User: How does a binder get a grip on a surface made largely of short side chains? My target is a FAS1 domain-containing protein, and I am starting from a helical minibinder of 84 residues.

Target: MATIVETAVSAGSFTTLVAAVTAADLVDTLNGDGPFTVFAPTDEAFAALPQGTVDALLADIPKLTEILTFHVVAGAVHAADVTDGLAAATVNGKELHFSTADGVTVNGAKVVTADIVCDNGVIHVIDAVLLP

Starting binder: SNEFSSEDKEELQRRAKEEIRELIAYIKEEEDKQPAFIRSVFKLIKRRLEKKLEKIDNMSKKELRKLLRKVRILETIVEKMLSQ

Model: The site is mostly helical, with alanine, valine, threonine and leucine interspersed with aspartates. Short side chains offer little area to bury, and charged groups are costly to shield from water without a partner, so the binder must match both shape and polarity. It approaches with its second and third helices. All structures and binding changes here come from computation, and none is an experimental observation.

User: What does R48K, in the binder's second helix, do?

Model: It underperforms the starting design in silico. Binder R48 hydrogen-bonds to the backbone of target T22 and A23 and rests against D25. The lysine version cannot be placed reliably, so its contacts are unknown. Lysine keeps the charge but lacks arginine's broad, flat end, which suggests that charge alone is not enough here.

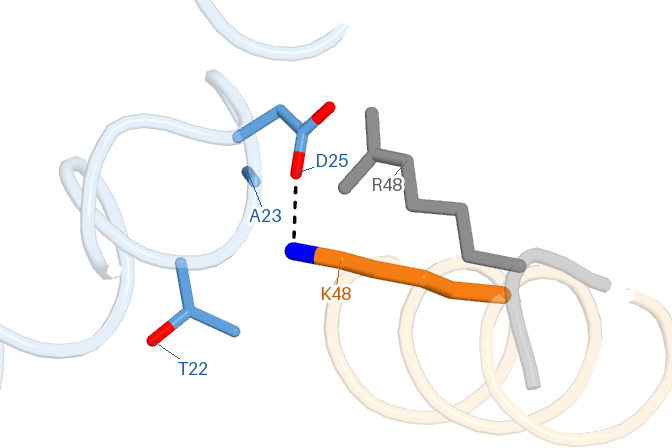
R48K beside target T22, A23 and D25, with the old side chain in gray, the new one in orange and target residues in blue. Each close-up shows one of several predicted models, with close polar atoms joined by dashes; only those that persist from model to model count as bonds in the text.

User: What about K66Y, in the third helix?

Model: Predicted affinity is essentially unchanged. Binder K66 lies against target D28, and tyrosine forms a hydrogen bond with that aspartate, while binder F37 picks up target D55. The additions bring no net gain, perhaps because an exposed hydrogen bond merely replaces one with water. The starting design remains the current lead.

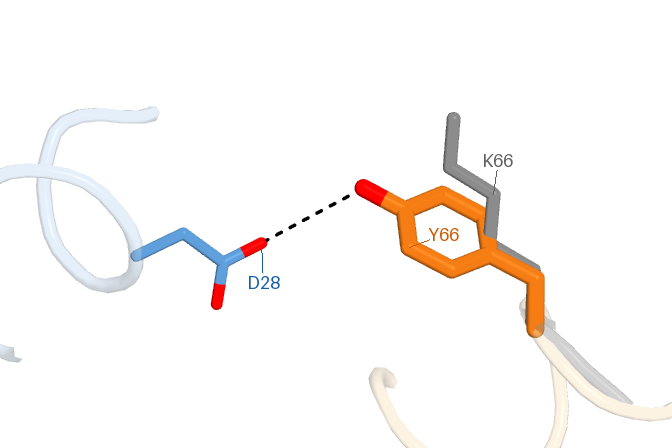
K66Y near target D28, with the old binder laid onto the new pose.

User: And K70M?

Model: Computed binding holds steady. Binder K70 makes salt bridges with target D25 and D28, whereas the uncharged methionine only grazes V27. Those bridges apparently contribute little on balance, as is common for ion pairs near solvent. The mutation is not kept.

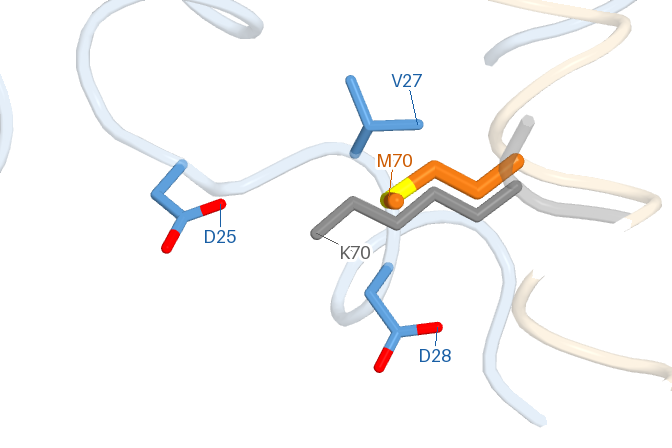
K70M with target D25, V27 and D28.

User: How does the pair F37I/I73M fare?

Model: This candidate performs about as well as the current lead in silico and is set aside. Isoleucine at binder position 37 keeps the phenylalanine's contacts with target V54 and L58 but loses A19. Binder I73 only brushes target V5, V27 and N31, while the longer methionine settles against E6 and V27. The two effects could be small or could cancel.

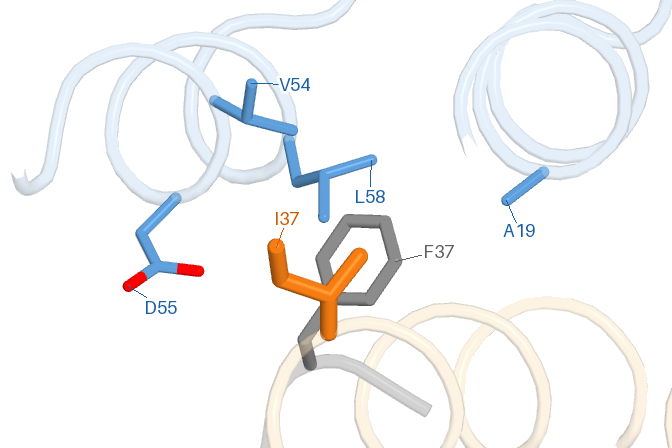
F37I with target A19, V54, D55 and L58.

User: What happens with V41L/I45Y?

Model: Predicted affinity is far lower. In the current lead, binder V41 sits against target A19 and L58, and I45 against T22. Both replacements are larger, and no dependable binding arrangement emerges. Crowding is plausible, but the pair cannot show which mutation is responsible.

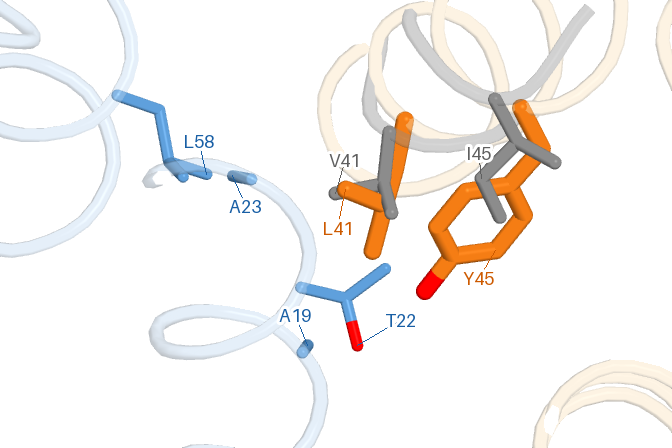
V41L/I45Y with target A19, T22, A23 and L58.

User: And V41L/L44F?

Model: Computed binding goes down sharply. Binder L44 normally touches target A23, one helical turn along from the A19 that V41 contacts. This candidate adds bulk opposite both alanines, and its position on the target is uncertain. The extra volume may hold the helices apart, though again the blame cannot be divided.

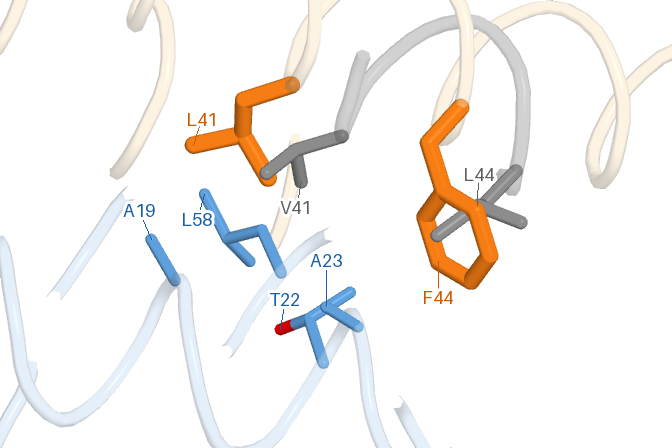
V41L/L44F with target A19, T22, A23 and L58.

User: What does V41M do alone?

Model: It underperforms in silico. The compact valine's fit against target A19 and L58 gives way to a complex too uncertain to interpret. Methionine is also hydrophobic, so the likely problem is its length or shape.

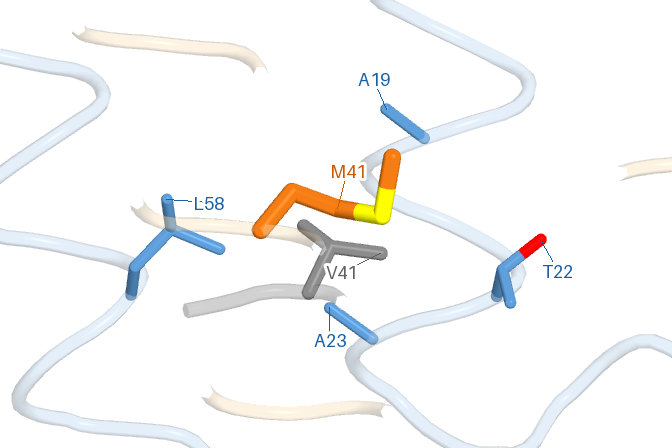
V41M with target A19, T22, A23 and L58.

User: How about A36P/M81K?

Model: Predicted affinity is higher, and this candidate becomes the current lead. Binder position 36 has no lasting target contact as either alanine or proline. M81 touches target A19, but the lysine finds no stable partner, and binder F37 gains target D55. These contacts do not really explain the gain. Proline might steady the start of a helical stretch, and lysine might suit an exposed position, but neither is tested alone.

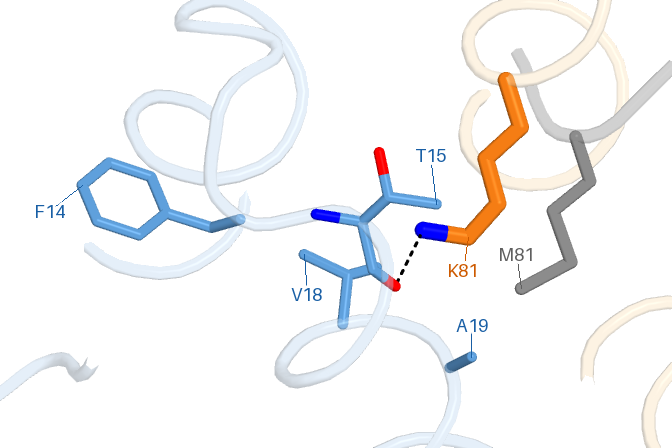
M81K with target F14, T15, V18 and A19.

User: What does R48F do on that background?

Model: It outperforms the current lead in silico by a wide margin and takes its place. Arginine's hydrogen bonds to the backbone of target T22 and A23 are replaced by a ring lying against those same residues, and the binder shifts on the target. Binder P36 now meets target Q51, while F37 leaves A19, D55 and L58 for F46 and A47.

A flat hydrophobic face probably covers the threonine and alanine well without the cost of burying a charge. Given the earlier lysine result, a broad side chain may matter more here than a positive one. Some of the gain may also come from the repositioning.

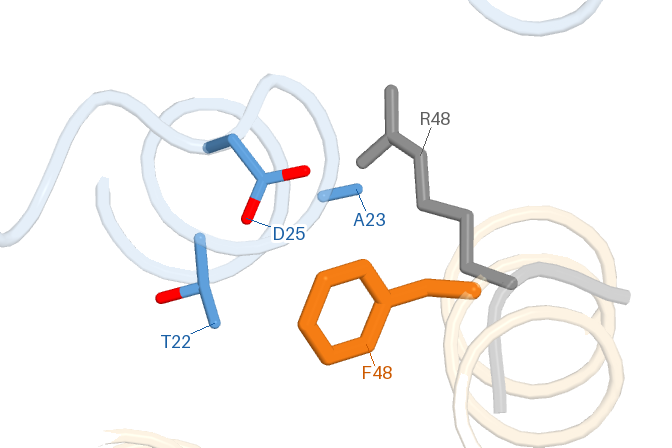
R48F with target T22, A23 and D25, the old binder laid onto the new pose.

User: What about L44M?

Model: Computed binding goes down steeply. In the shifted arrangement, binder L44 nestles among target A20, A23, L58 and L64. Methionine keeps A20 and L58 and adds A19, but gives up A23 and L64. Binder P36, F37 and S40 all lose their hold on target Q51, and new contacts from binder K66 and I77 do not compensate. Leucine's branched shape seems to seat the helix in a way that a flexible, unbranched chain does not.

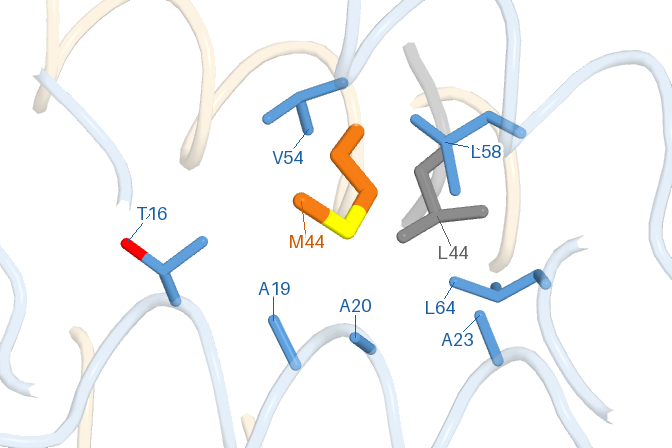
L44M with target T16, A19, A20, A23, V54, L58 and L64.

User: And L74Q/Q84M?

Model: Predicted affinity is much lower. Binder L74 leans on target T22, and the terminal Q84 just skims G12. With both mutations, the binder has no reliable placement. Putting a polar amide where leucine was packed is the more obvious suspect, but the two are not separated.

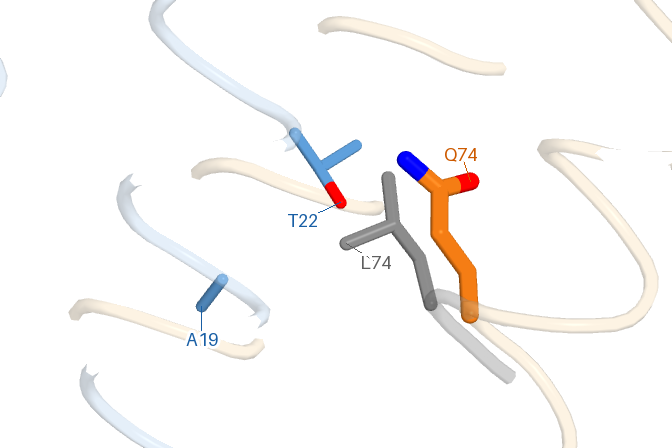
L74Q with target A19 and T22.

User: How does F37L compare?

Model: Computed binding goes up, so the current lead now carries A36P/F37L/R48F/M81K. Binder F37 contacts target T16, F46, A47 and V54, with a backbone hydrogen bond to Q51. Leucine retains F46, A47 and V54, drops T16 and Q51, and reaches D43.

Nearby, binder V41 takes over target T16, and L44 trades L64 for A19. The salt bridge to target D28 passes from binder K70 to K66, and I73 loses target V9. The smaller leucine may let the helix settle more comfortably. The earlier isoleucine came with another mutation and before the shift, so it is not a direct comparison.

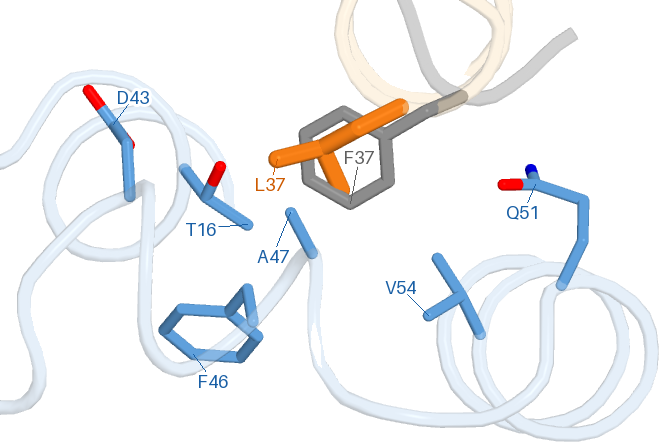
F37L with target T16, D43, F46, A47, Q51 and V54.

User: What is the result of S40A/E50N?

Model: Predicted affinity stays about level, and the current lead stands. Binder S40 hydrogen-bonds to target Q51 and D55. Alanine has no hydroxyl and makes only glancing contact with those residues, V54 and L58. Binder position 50 has no consistent target partner before or after. The contacts do not explain why the lost bonds carry no apparent cost.

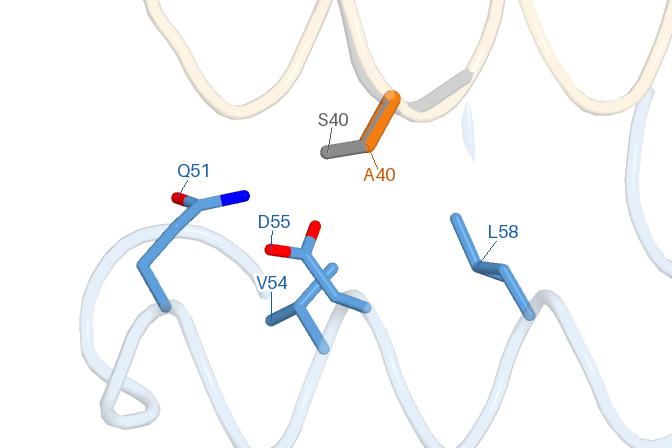
S40A with target Q51, V54, D55 and L58.

User: And K80W?

Model: This candidate underperforms in silico. Binder K80 rests on target S10, while tryptophan lies against G12 and T15 instead. Elsewhere, binder L37 loses target D43, L44 loses A19, and I77 loses V9. The bulky ring may win its own contacts by disturbing packing along both helices.

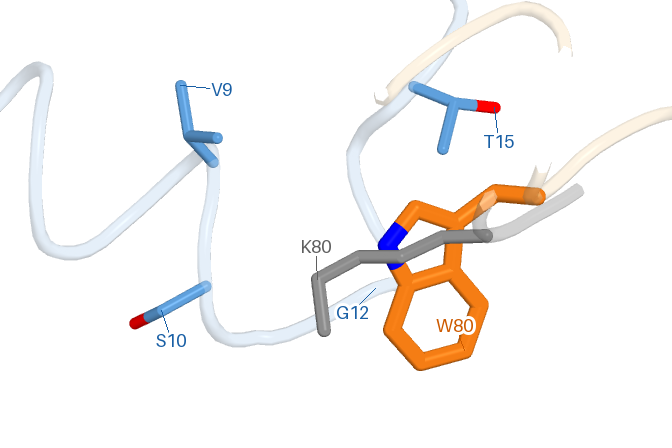
K80W with target V9, S10, G12 and T15.

User: What about L44M/K80R?

Model: Computed binding goes down. Methionine keeps the leucine's contacts with target A19, A23 and L58 and adds A20. Arginine leaves S10, hydrogen-bonds to the backbone of V9 and touches G12. However, binder I77 loses target V9, and Q84 loses its hydrogen bond to the G12 backbone. L44M is unfavorable alone on an earlier lead, so it may contribute here, and arginine's own effect remains unknown.

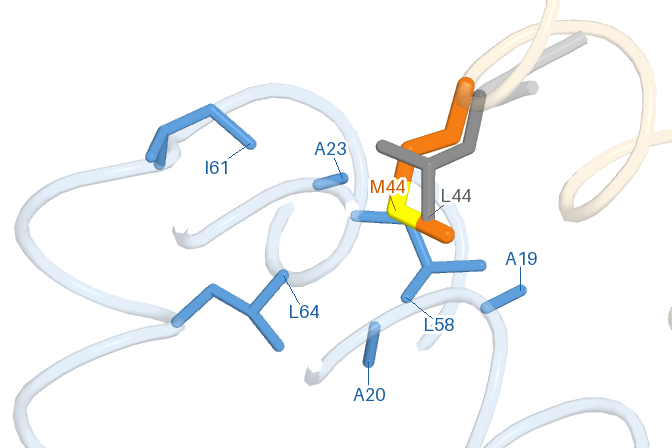
L44M with target A19, A20, A23, L58, I61 and L64.

User: Does S6F, in the first helix, change anything?

Model: Predicted affinity hardly moves. Neither serine nor phenylalanine at binder position 6 keeps any contact with the target, so the ring has no target surface to cover. It is not carried forward.

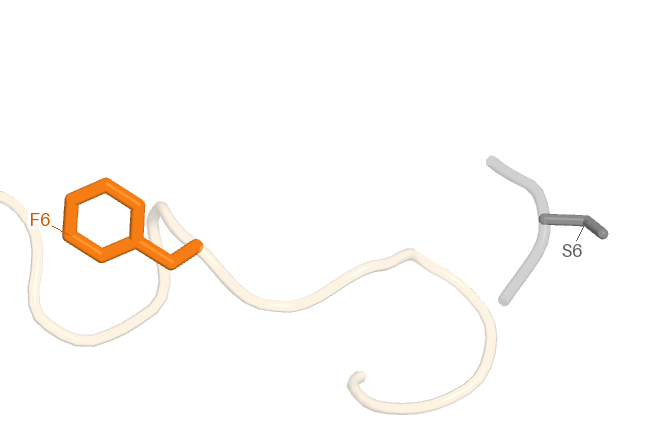
S6F, with the old binder laid onto the new pose and no target residue close enough to draw.

User: What does S40A do by itself?

Model: Predicted affinity is lower. The hydrogen bonds to target Q51 and D55 again give way to faint contacts. Binder L37 also loses target D43, and I77 loses V9 and A19, while binder K70, K80 and K81 gain polar contacts with target D28, the V9 backbone and T15, respectively. The serine hydroxyl therefore appears useful, although the neutral result with E50N limits that conclusion. E50N may offset the loss, but no contact shows how.

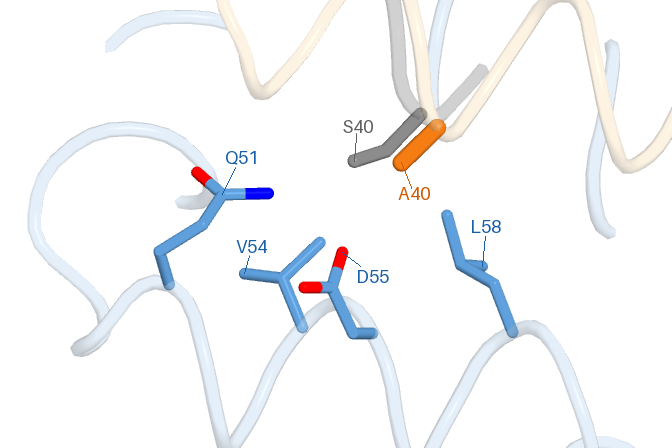
S40A with target Q51, V54, D55 and L58.

User: And V41L by itself?

Model: It underperforms the current lead in silico. Binder V41 touches target T16, and leucine extends to A19 as well. But binder L44 loses A19, F48 loses T22, and L37 loses D43. There are gains too, with binder L37 bonding to target Q51, L44 reaching L64 and K70 pairing with D28, yet they fall short. Every candidate that enlarges position 41 fares worse, suggesting that bulk here displaces its neighbors.

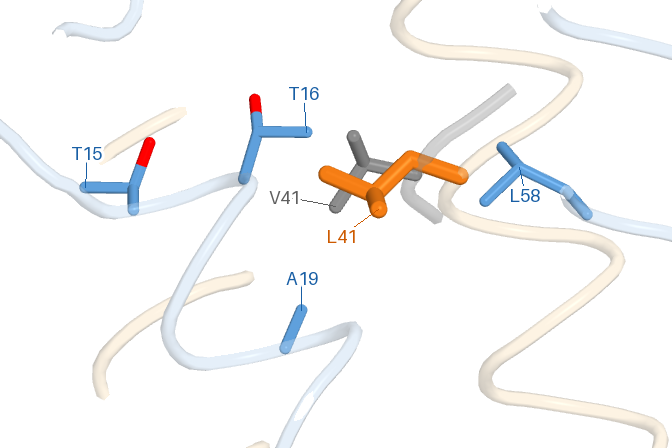
V41L with target T15, T16, A19 and L58.

User: What happens with L44V?

Model: Computed binding goes down here. Leucine spans target A19, A23 and L58, whereas the shorter valine reaches only L58. The salt bridge between binder K52 and target D25 also disappears. Valine probably leaves the space underfilled and, alongside the methionine results, points to a need for both leucine's reach and its shape.

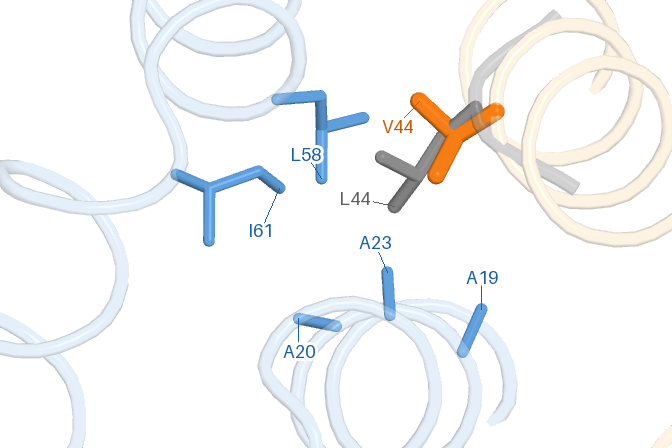
L44V with target A19, A20, A23, L58 and I61.

User: Which design comes out best overall?

Model: The one carrying A36P/F37L/R48F/M81K. Its predicted affinity is far higher than the starting design's, and its interface is modelled with confidence.

Final binder: SNEFSSEDKEELQRRAKEEIRELIAYIKEEEDKQPPLIRSVFKLIKRFLEKKLEKIDNMSKKELRKLLRKVRILETIVEKKLSQ

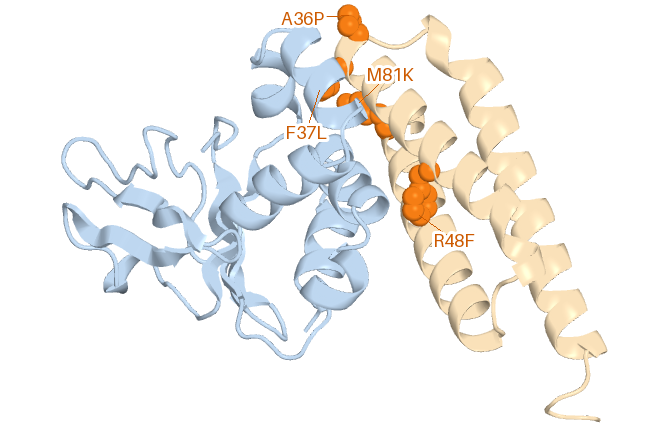
The whole final complex, with the target in pale blue, the binder in pale orange and the side chains that differ from the start as orange spheres.

User: So what does this target want from a binder?

Model: The predictions favor a closely fitted hydrophobic stripe along the binder's second helix. That means leucine at 37 against target F46, A47 and V54, a compact valine at 41 against T16, leucine at 44 across A19, A23 and L58, and phenylalanine at 48 over T22 and A23. A small hydrogen-bonding serine at 40 appears to suit target Q51 and D55. P36 and K81 are supported only as a pair.

On the third helix, binder L74 covers target T22, and I77 lies across V9, T15, V18 and A19, though neither is tested alone. Binder K52, K66, R69 and K70 form salt bridges with target D25 or D28, but replacing K66 or K70 in the starting design makes little computed difference.

The predictions argue against enlarging position 41, shortening or unbranching the leucine at 44, and placing lysine at 48 or tryptophan at 80. Above all, they favor side chains that fit without displacing their neighbors, since a mutation can gain contacts of its own and still lower predicted affinity.